# Shaping a minibinder for a peptidase C39-like domain

The site on this peptidase C39-like domain-containing protein poses a mixed chemical problem. Aliphatic and aromatic surfaces lie among charged side chains and exposed backbone, so a binder has to cover greasy patches without stranding the polar groups beside them.

Target sequence: MPSVSNSPTLIAQETPSWCFAAAEVMVRQYYGLPQMSQYEIARASTAALAEADLSLGEKWDLAQVLDSSADVTEDVGENHKSKIVELVRGQWNAFNHDATGGQFNAKPTWEDVSAEIDNDRVFVVGSTIHYYVVSGYSDDGKGRRLWVQDPWPAGRGGQKSVLLFDEFLDAEGKVCIVFRQ

The binder has 69 residues, arranged as two helices joined by a loop.

Starting binder sequence: SERERLADAYFDAFTEMMHRVHEVLYAAVEGGAFRFSPEVRREVAAIRREYADRLRDLRRRYLEAKARE

Co-folded model of the target and the binder:
Amino acid sequence: MPSVSNSPTLIAQETPSWCFAAAEVMVRQYYGLPQMSQYEIARASTAALAEADLSLGEKWDLAQVLDSSADVTEDVGENHKSKIVELVRGQWNAFNHDATGGQFNAKPTWEDVSAEIDNDRVFVVGSTIHYYVVSGYSDDGKGRRLWVQDPWPAGRGGQKSVLLFDEFLDAEGKVCIVFRQ
Amino acid sequence: SERERLADAYFDAFTEMMHRVHEVLYAAVEGGAFRFSPEVRREVAAIRREYADRLRDLRRRYLEAKARE
């Protein structure tokens, strides 16, 4: 199983919604970045979200969510935008508040993600609900798997687990975040 | 300061909303599922609607206070 040489310390999320903050703490530890508490990260991400500018199009737009988005129609097929916007904008504007160097990729290939690990870089995978830090992979007869440090469950130290890459690719709001560190 | 008070209020309201949203989402995806039913999506949307006016007002007032500094 290919893996990074020194996995970060597994860090559990401190609240039900701070998976992203715990993931950022693990990333900051791994790359030797200035430490921040999960509270400090959540404050910074919320402030960045409040200051987001609709015209930039590159950041999650809280004002747009608040203005347009509460209507969920029963026919959500081709109107994925309103549903995805609503769910993704609930993700705390993760990794978009300062210079972690995070770069978002909504269409990761297996080659993209395996190359990160092969180059001794951890990365983050996320979806509408949750964020994980990836420190290894396997590609054998049992499917392509990402070995993750999962900040859930809160209060019990988190866990190490496995994500099936092909299932993750089907996730609503999926994102891969790589770091230029 | 007024800016700091508004930032705290915005953070508290946003955090409250997000705790409720995540409780719904985690309950729905037990076992690692990455898909949500229309019912779950409607529930999340309803929670967000409960906070929408308050968050918009707090955001506006925060940005106004920040601009005065």
């Amino acid at each position: 199983m290919p893996s990074v040489s020194n996995s970060p310390t597994l860090i559990a999320q401190e609240t039900p919604s701070w998976c992203f903050a715990a993931a950022e703490v693990m990333v900051r530890q791994y790359y030797g970045l200035p430490q921040m508490s999960q509270y400090e990260i959540a404050r910074a991400s919320t402030a960045a979200l409040a200051e987001a500018d609709l015209s930039l199009g590159e950041k999650w737009d809280l004002a747009q969510v608040l203005d347009s988005s509460a209507d969920v129609t029963e026919d959500v097929g081709e109107n994925h935008k309103s549903k995805i916007v609503e769910l993704v904008r609930g993700q705390w504007n993760a990794f978009n508040h300062d210079a972690t160097g995070g770069q978002f990729n909504a269409k990761p290939t297996w080659e993209d993600v395996s190359a990160e690990i092969d180059n001794d870089r951890v990365f983050v995978v996320g979806s509408t609900i949750h964020y994980y830090v990836v420190s290894g992979y396997s590609d054998d007869g049992k499917g392509r798997r990402l070995w993750v440090q999962d900040p859930w469950p809160a209060g019990r130290g988190g866990q190490k687990s496995v994500l099936l890459f092909d299932e993750f690719l089907d996730a609503e709001g999926k994102v891969c975040i790589v770091f230029r560190q | 300061s007024e800016r700091e008070r508004l930032a705290d209020a915005y953070f508290d309201a946003f955090t409250e909303m997000m705790h409720r949203v995540h409780e719904v989402l985690y309950a729905a995806v037990e076992g690692g599922a990455f898909r949500f039913s229309p019912e779950v999506r409607r529930e999340v949307a309803a929670i967000r609607r409960e906070y929408a006016d308050r968050l918009r007002d707090l955001r506006r007032r925060y940005l106004e206070a920040k601009a005065r500094e």

Nothing here is measured in a lab: every structure and outcome is a computer prediction. Each trial makes an edit to the parent sequence, meaning the best design so far, and is compared with it.

## Trial 1: Y26L

Y26L, in the binder's first helix, reduces predicted binding. The tyrosine hydrogen-bonds to target Q13 and H130 while resting against I129, H130 and W152. Leucine keeps only the W152 contact. It is shorter and has no hydroxyl, so hydrophobic character alone seems insufficient for this partly polar spot. Y26 stays.

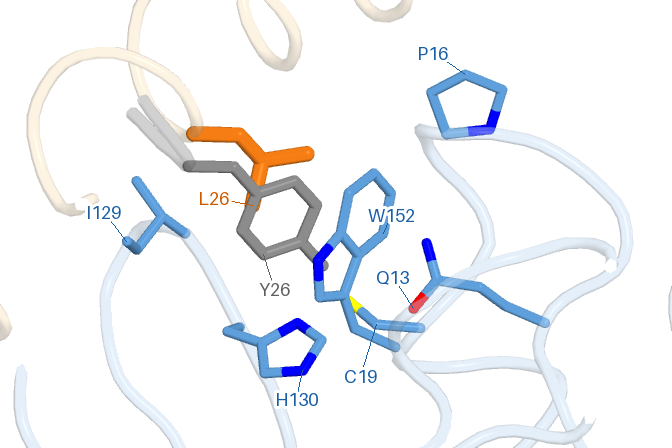
Y26L beside target Q13, I129, H130 and W152, with the old side chain in gray, the new one in orange and target residues in blue. In every panel, a dashed line is a polar contact in that particular model; some don't hold up in repeat predictions, and the text doesn't count them.

## Trial 2: R59F

Predicted binding is reduced by R59F, in the second helix. Arginine lies against target A50 and hydrogen-bonds to the backbone of A50 and A52. Phenylalanine preserves the packing but cannot donate those bonds, a likely reason for the decline. Nearby, binder Y62 loses its hydrogen bond to target E51, and binder K66 stops packing there. New contacts, including a salt bridge from binder R56 to target D61, apparently do not compensate, and the edit is dropped.

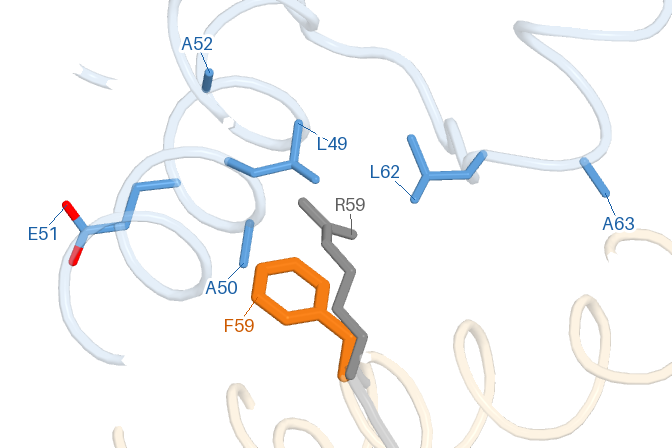
R59F with target A50, E51 and A52.

## Trial 3: H22W

With H22W, predicted binding is essentially unchanged. This first-helix histidine sits against target P16 and S17 and hydrogen-bonds to the backbone of I129. Tryptophan, which also carries a ring NH, does the same and adds packing against I129, although the backbone bond between binder F34 and target E172 disappears. The larger ring fits without a clear benefit, so the parent sequence keeps H22.

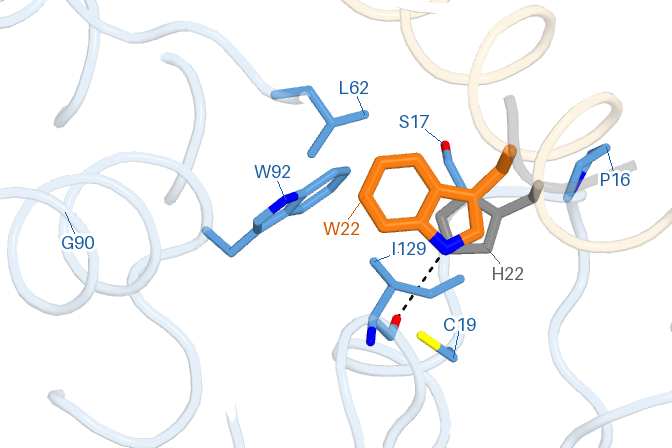
H22W among target P16, S17, W92 and I129.

## Trial 4: F11A

F11A greatly reduces predicted binding. From the first helix, the phenylalanine reaches target Y39, A42, R43, T46 and W92, whereas alanine reaches only T46. Other contacts go too: binder Y10 leaves target T46, binder F14 leaves target W92, and binder F34 loses its backbone bond to target E172. The ring probably anchors this stretch of helix by filling space that a methyl group cannot. F11 is retained.

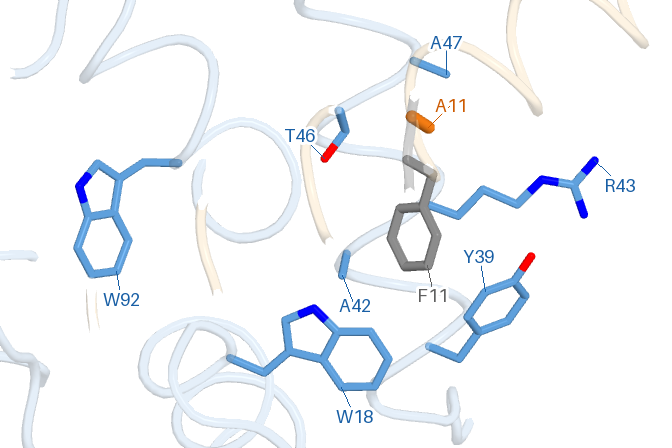
F11A facing target Y39, A42, R43, T46 and W92.

## Trial 5: F34V

The loop edit F34V leaves predicted binding about the same. Phenylalanine covers target E167, F168 and A171, and its backbone bonds to that of E172. Valine only grazes E172. The binder also shifts, with its F14 and M18 trading target W92 for Q91, and M18 reaching target L87 as well. This repacking may offset the lost ring, but the edit is not carried forward.

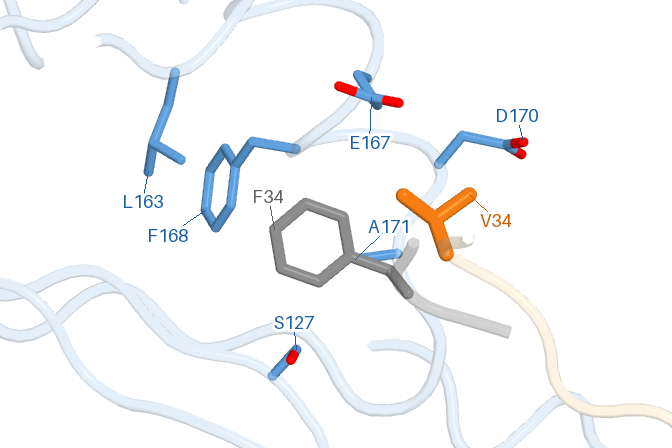
F34V near target L163, E167, F168 and A171.

## Trial 6: F14M

Predicted binding is effectively unchanged after F14M, in the first helix. The ring meets target L49 and W92, while methionine makes only glancing contact with L49. The backbone bond from binder F34 to target E172 is also lost. This phenylalanine appears to matter much less than binder F11, a turn away. The parent sequence stays as it is.

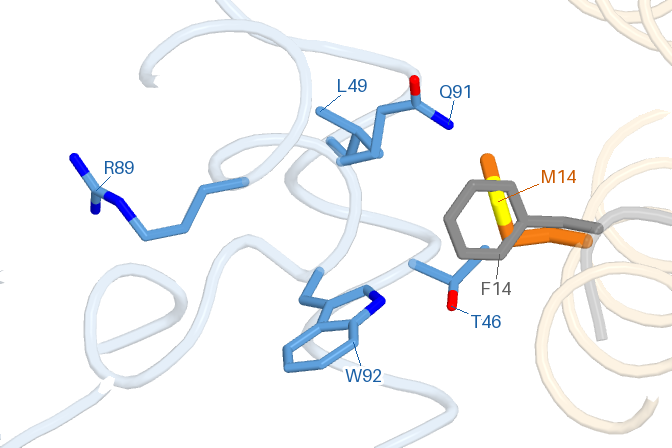
F14M alongside target T46, L49 and W92.

## Trial 7: F36L

F36L, in the loop, greatly improves predicted binding. Phenylalanine touches target T128 and I129, and leucine keeps just I129. Meanwhile, binder F34 gains contact with target L163, and binder Y26 gives up target I129. A smaller, branched side chain may let the loop settle more comfortably, though these modest changes do not explain the size of the gain. F36L joins the parent sequence.

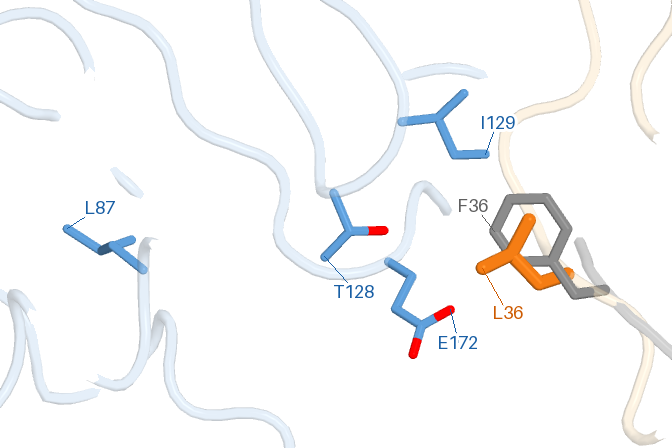
F36L next to target T128, I129 and E172.

## Trial 8: R59M

On the new parent sequence, R59M reduces predicted binding. Here the arginine leans on target L54 and still bonds to the backbone of A50 and A52. Methionine offers only nonpolar contact with A50. An aromatic ring and a flexible chain have now both fallen short at this position, which suggests that arginine's hydrogen-bond donors are what count. R59 remains.

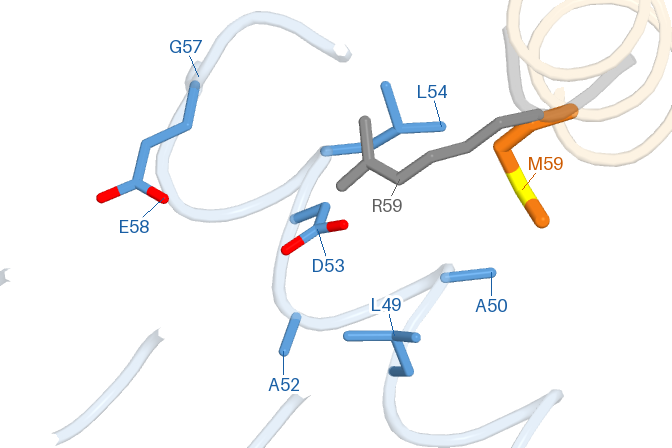
R59M with target A50, A52 and L54.

## Trial 9: A7F

Predicted binding improves with A7F, near the beginning of the first helix. Alanine scarcely reaches target R43, but phenylalanine spreads across R43, T46 and A47. The ring plausibly extends the packing that binder F11 makes along the same target helix, where even arginine and threonine offer nonpolar carbon. Binder K66 loses its salt bridge to target E51, yet the balance is favorable, and the parent sequence becomes A7F/F36L.

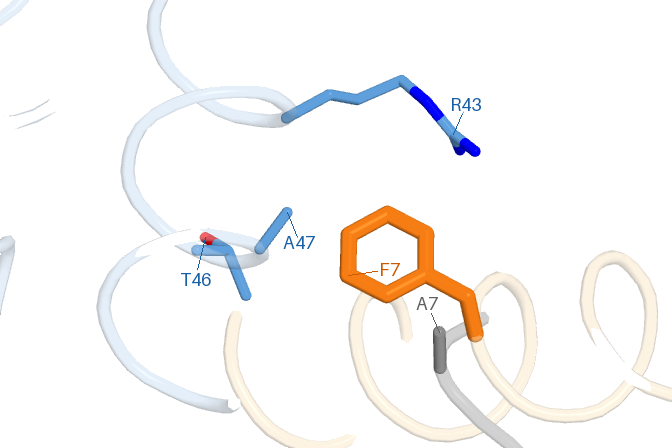
A7F opposite target R43, T46 and A47.

## Trial 10: A45V

A45V makes no appreciable difference to predicted binding. Alanine and valine both rest against target A63 from the second helix. The extra methyl groups find no new partner, which may be why they add nothing. A45 stays.

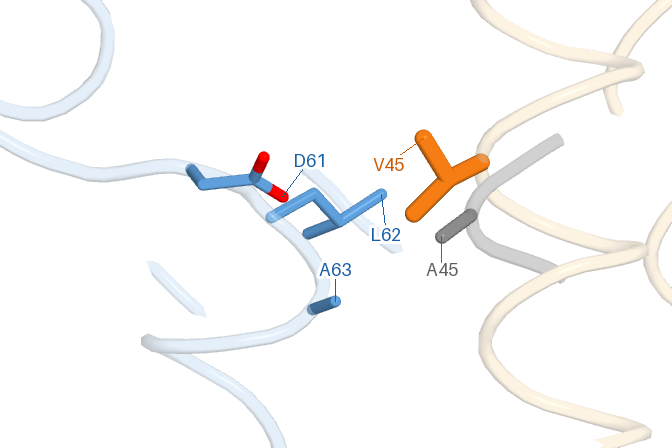
A45V beside target D61, L62 and A63.

## Trial 11: H19Y

The first-helix edit H19Y reduces predicted binding. Histidine fits against target T15 and P16 and hydrogen-bonds to S17. Tyrosine keeps T15 and has a backbone hydrogen bond to S17, but loses P16, which binder Y26 now touches. The compact histidine ring probably matches this target loop better than the longer phenol does, and the parent sequence keeps it.

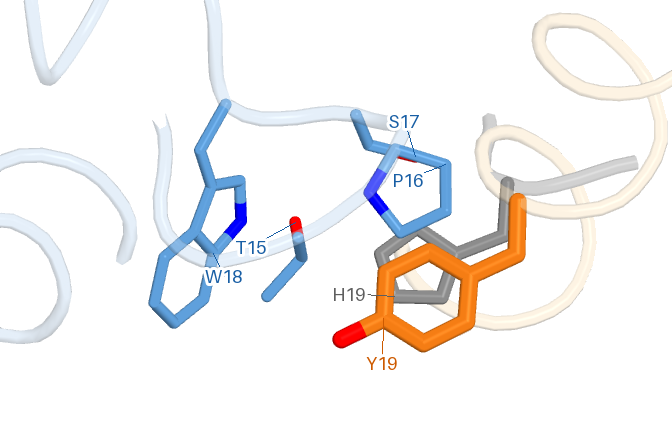
H19Y at target T15, P16, S17 and W18.

## Trial 12: R41W

After R41W, in the second helix, predicted binding is roughly unchanged. Arginine contacts target L66, bonds to its backbone and forms a salt bridge with E172. Tryptophan instead meets target K81, I84 and T128 as the binder repositions. Binder Y26 also regains target I129, and binder R42 reaches target V76. Polar contacts seem to be exchanged for packing of similar value, and the edit is set aside.

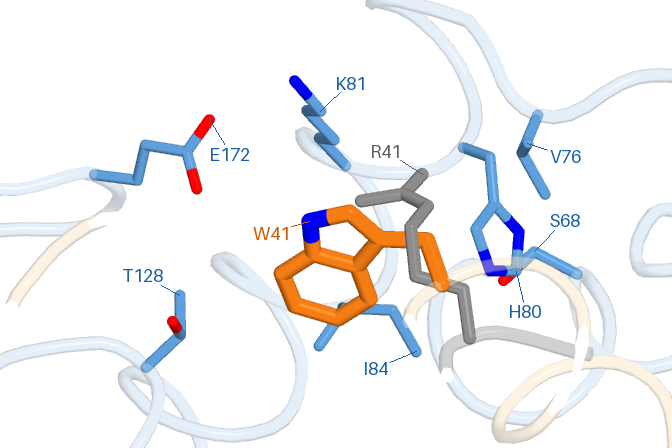
R41W amid target V76, K81, I84, T128 and E172.

## Trial 13: R48Y

R48Y leaves predicted binding about level. The second-helix arginine lies against target L62, whereas tyrosine engages L87, V88 and Q91. The binder moves, bringing its L25, R41 and V44 onto target V88, S82 and I84, respectively, while its L36 leaves target I129. New contacts in a shifted arrangement need not add up to a better interface. R48 is kept.

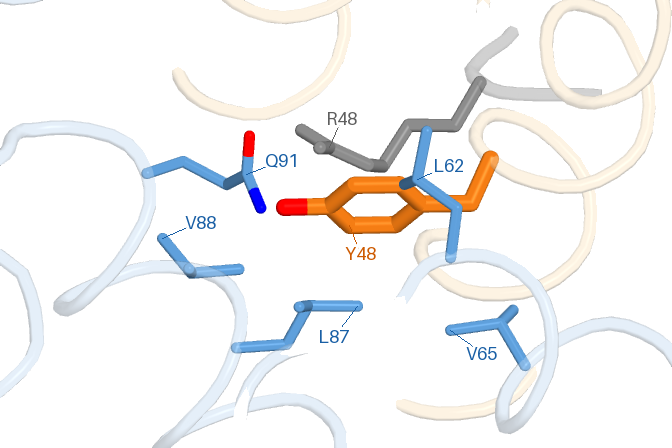
R48Y with target L62, L87, V88 and Q91.

## Trial 14: R49V

Predicted binding is essentially unchanged by R49V. This second-helix arginine only brushes target A63, and valine has no lasting contact with the target. There appears to be little to lose or gain from this swap at the fringe of the interface, and the parent sequence stands.

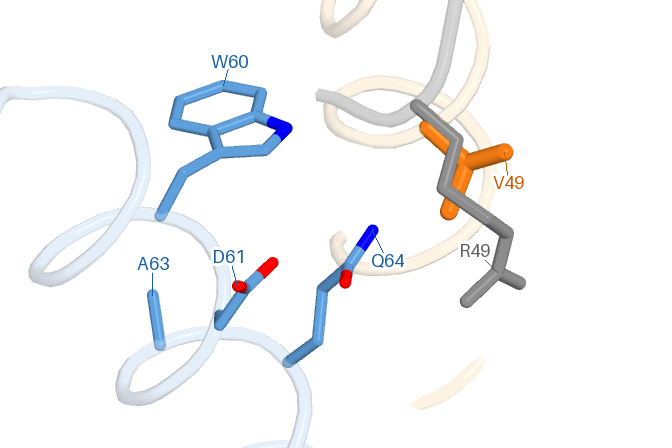
R49V near target D61, A63 and Q64.

## Trial 15: F7W

F7W reduces predicted binding. Both rings cover target R43, T46 and A47. Elsewhere, binder K66 recovers its salt bridge to target E51, while binder Y62 loses contact with target A50. The contacts give no clear explanation, but phenylalanine outranks both alanine and tryptophan, hinting that it is closest to the size this surface accommodates. F7 stays.

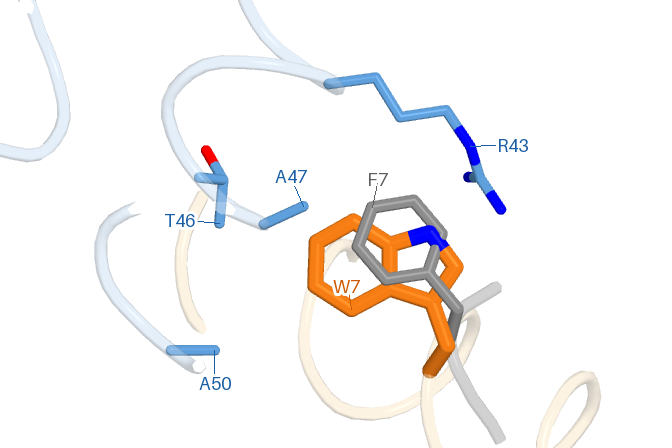
F7W against target R43, T46, A47 and A50.

## The resulting design: A7F/F36L

The best design in the series carries A7F/F36L. Its predicted binding is greatly improved over the start, and its interface is modelled with confidence.

Final binder sequence: SERERLFDAYFDAFTEMMHRVHEVLYAAVEGGAFRLSPEVRREVAAIRREYADRLRDLRRRYLEAKARE

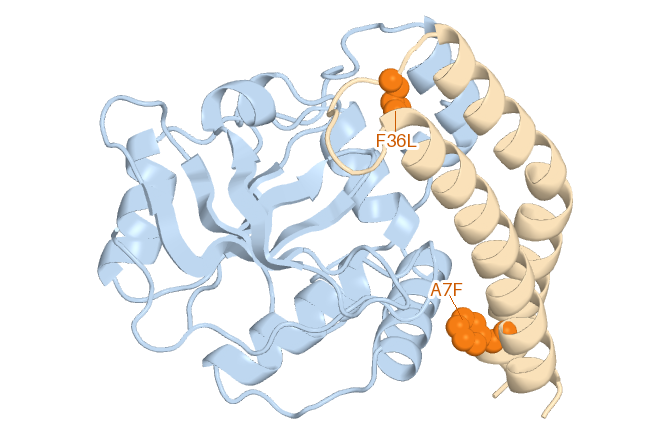
The whole final complex, with the target in pale blue, the binder in pale orange and the A7F/F36L side chains as orange spheres.

## What this target wants from a binder

The predictions favor phenylalanine at binder positions 7 and 11, covering the target helix around R43 and T46, next to a salt bridge from binder D8 to target R43. In the binder's loop, they strongly prefer leucine to phenylalanine at position 36, against target I129.

They also favor side chains that combine packing with hydrogen bonds: binder H19 at target S17, binder Y26 at target Q13 and H130, and binder R59 at the backbone of target A50 and A52. At binder position 22, either histidine or tryptophan supplies the bond to the backbone of target I129.

Binder positions 14, 34, 41, 45, 48 and 49 tolerate the replacements tried, sometimes with a shift of the binder, but show no predicted gain. The changes to avoid, by these predictions, are cutting position 11 back to alanine, enlarging the rings at 7 or 19, and replacing the hydrogen-bonding side chains at 26 or 59 with purely hydrophobic ones.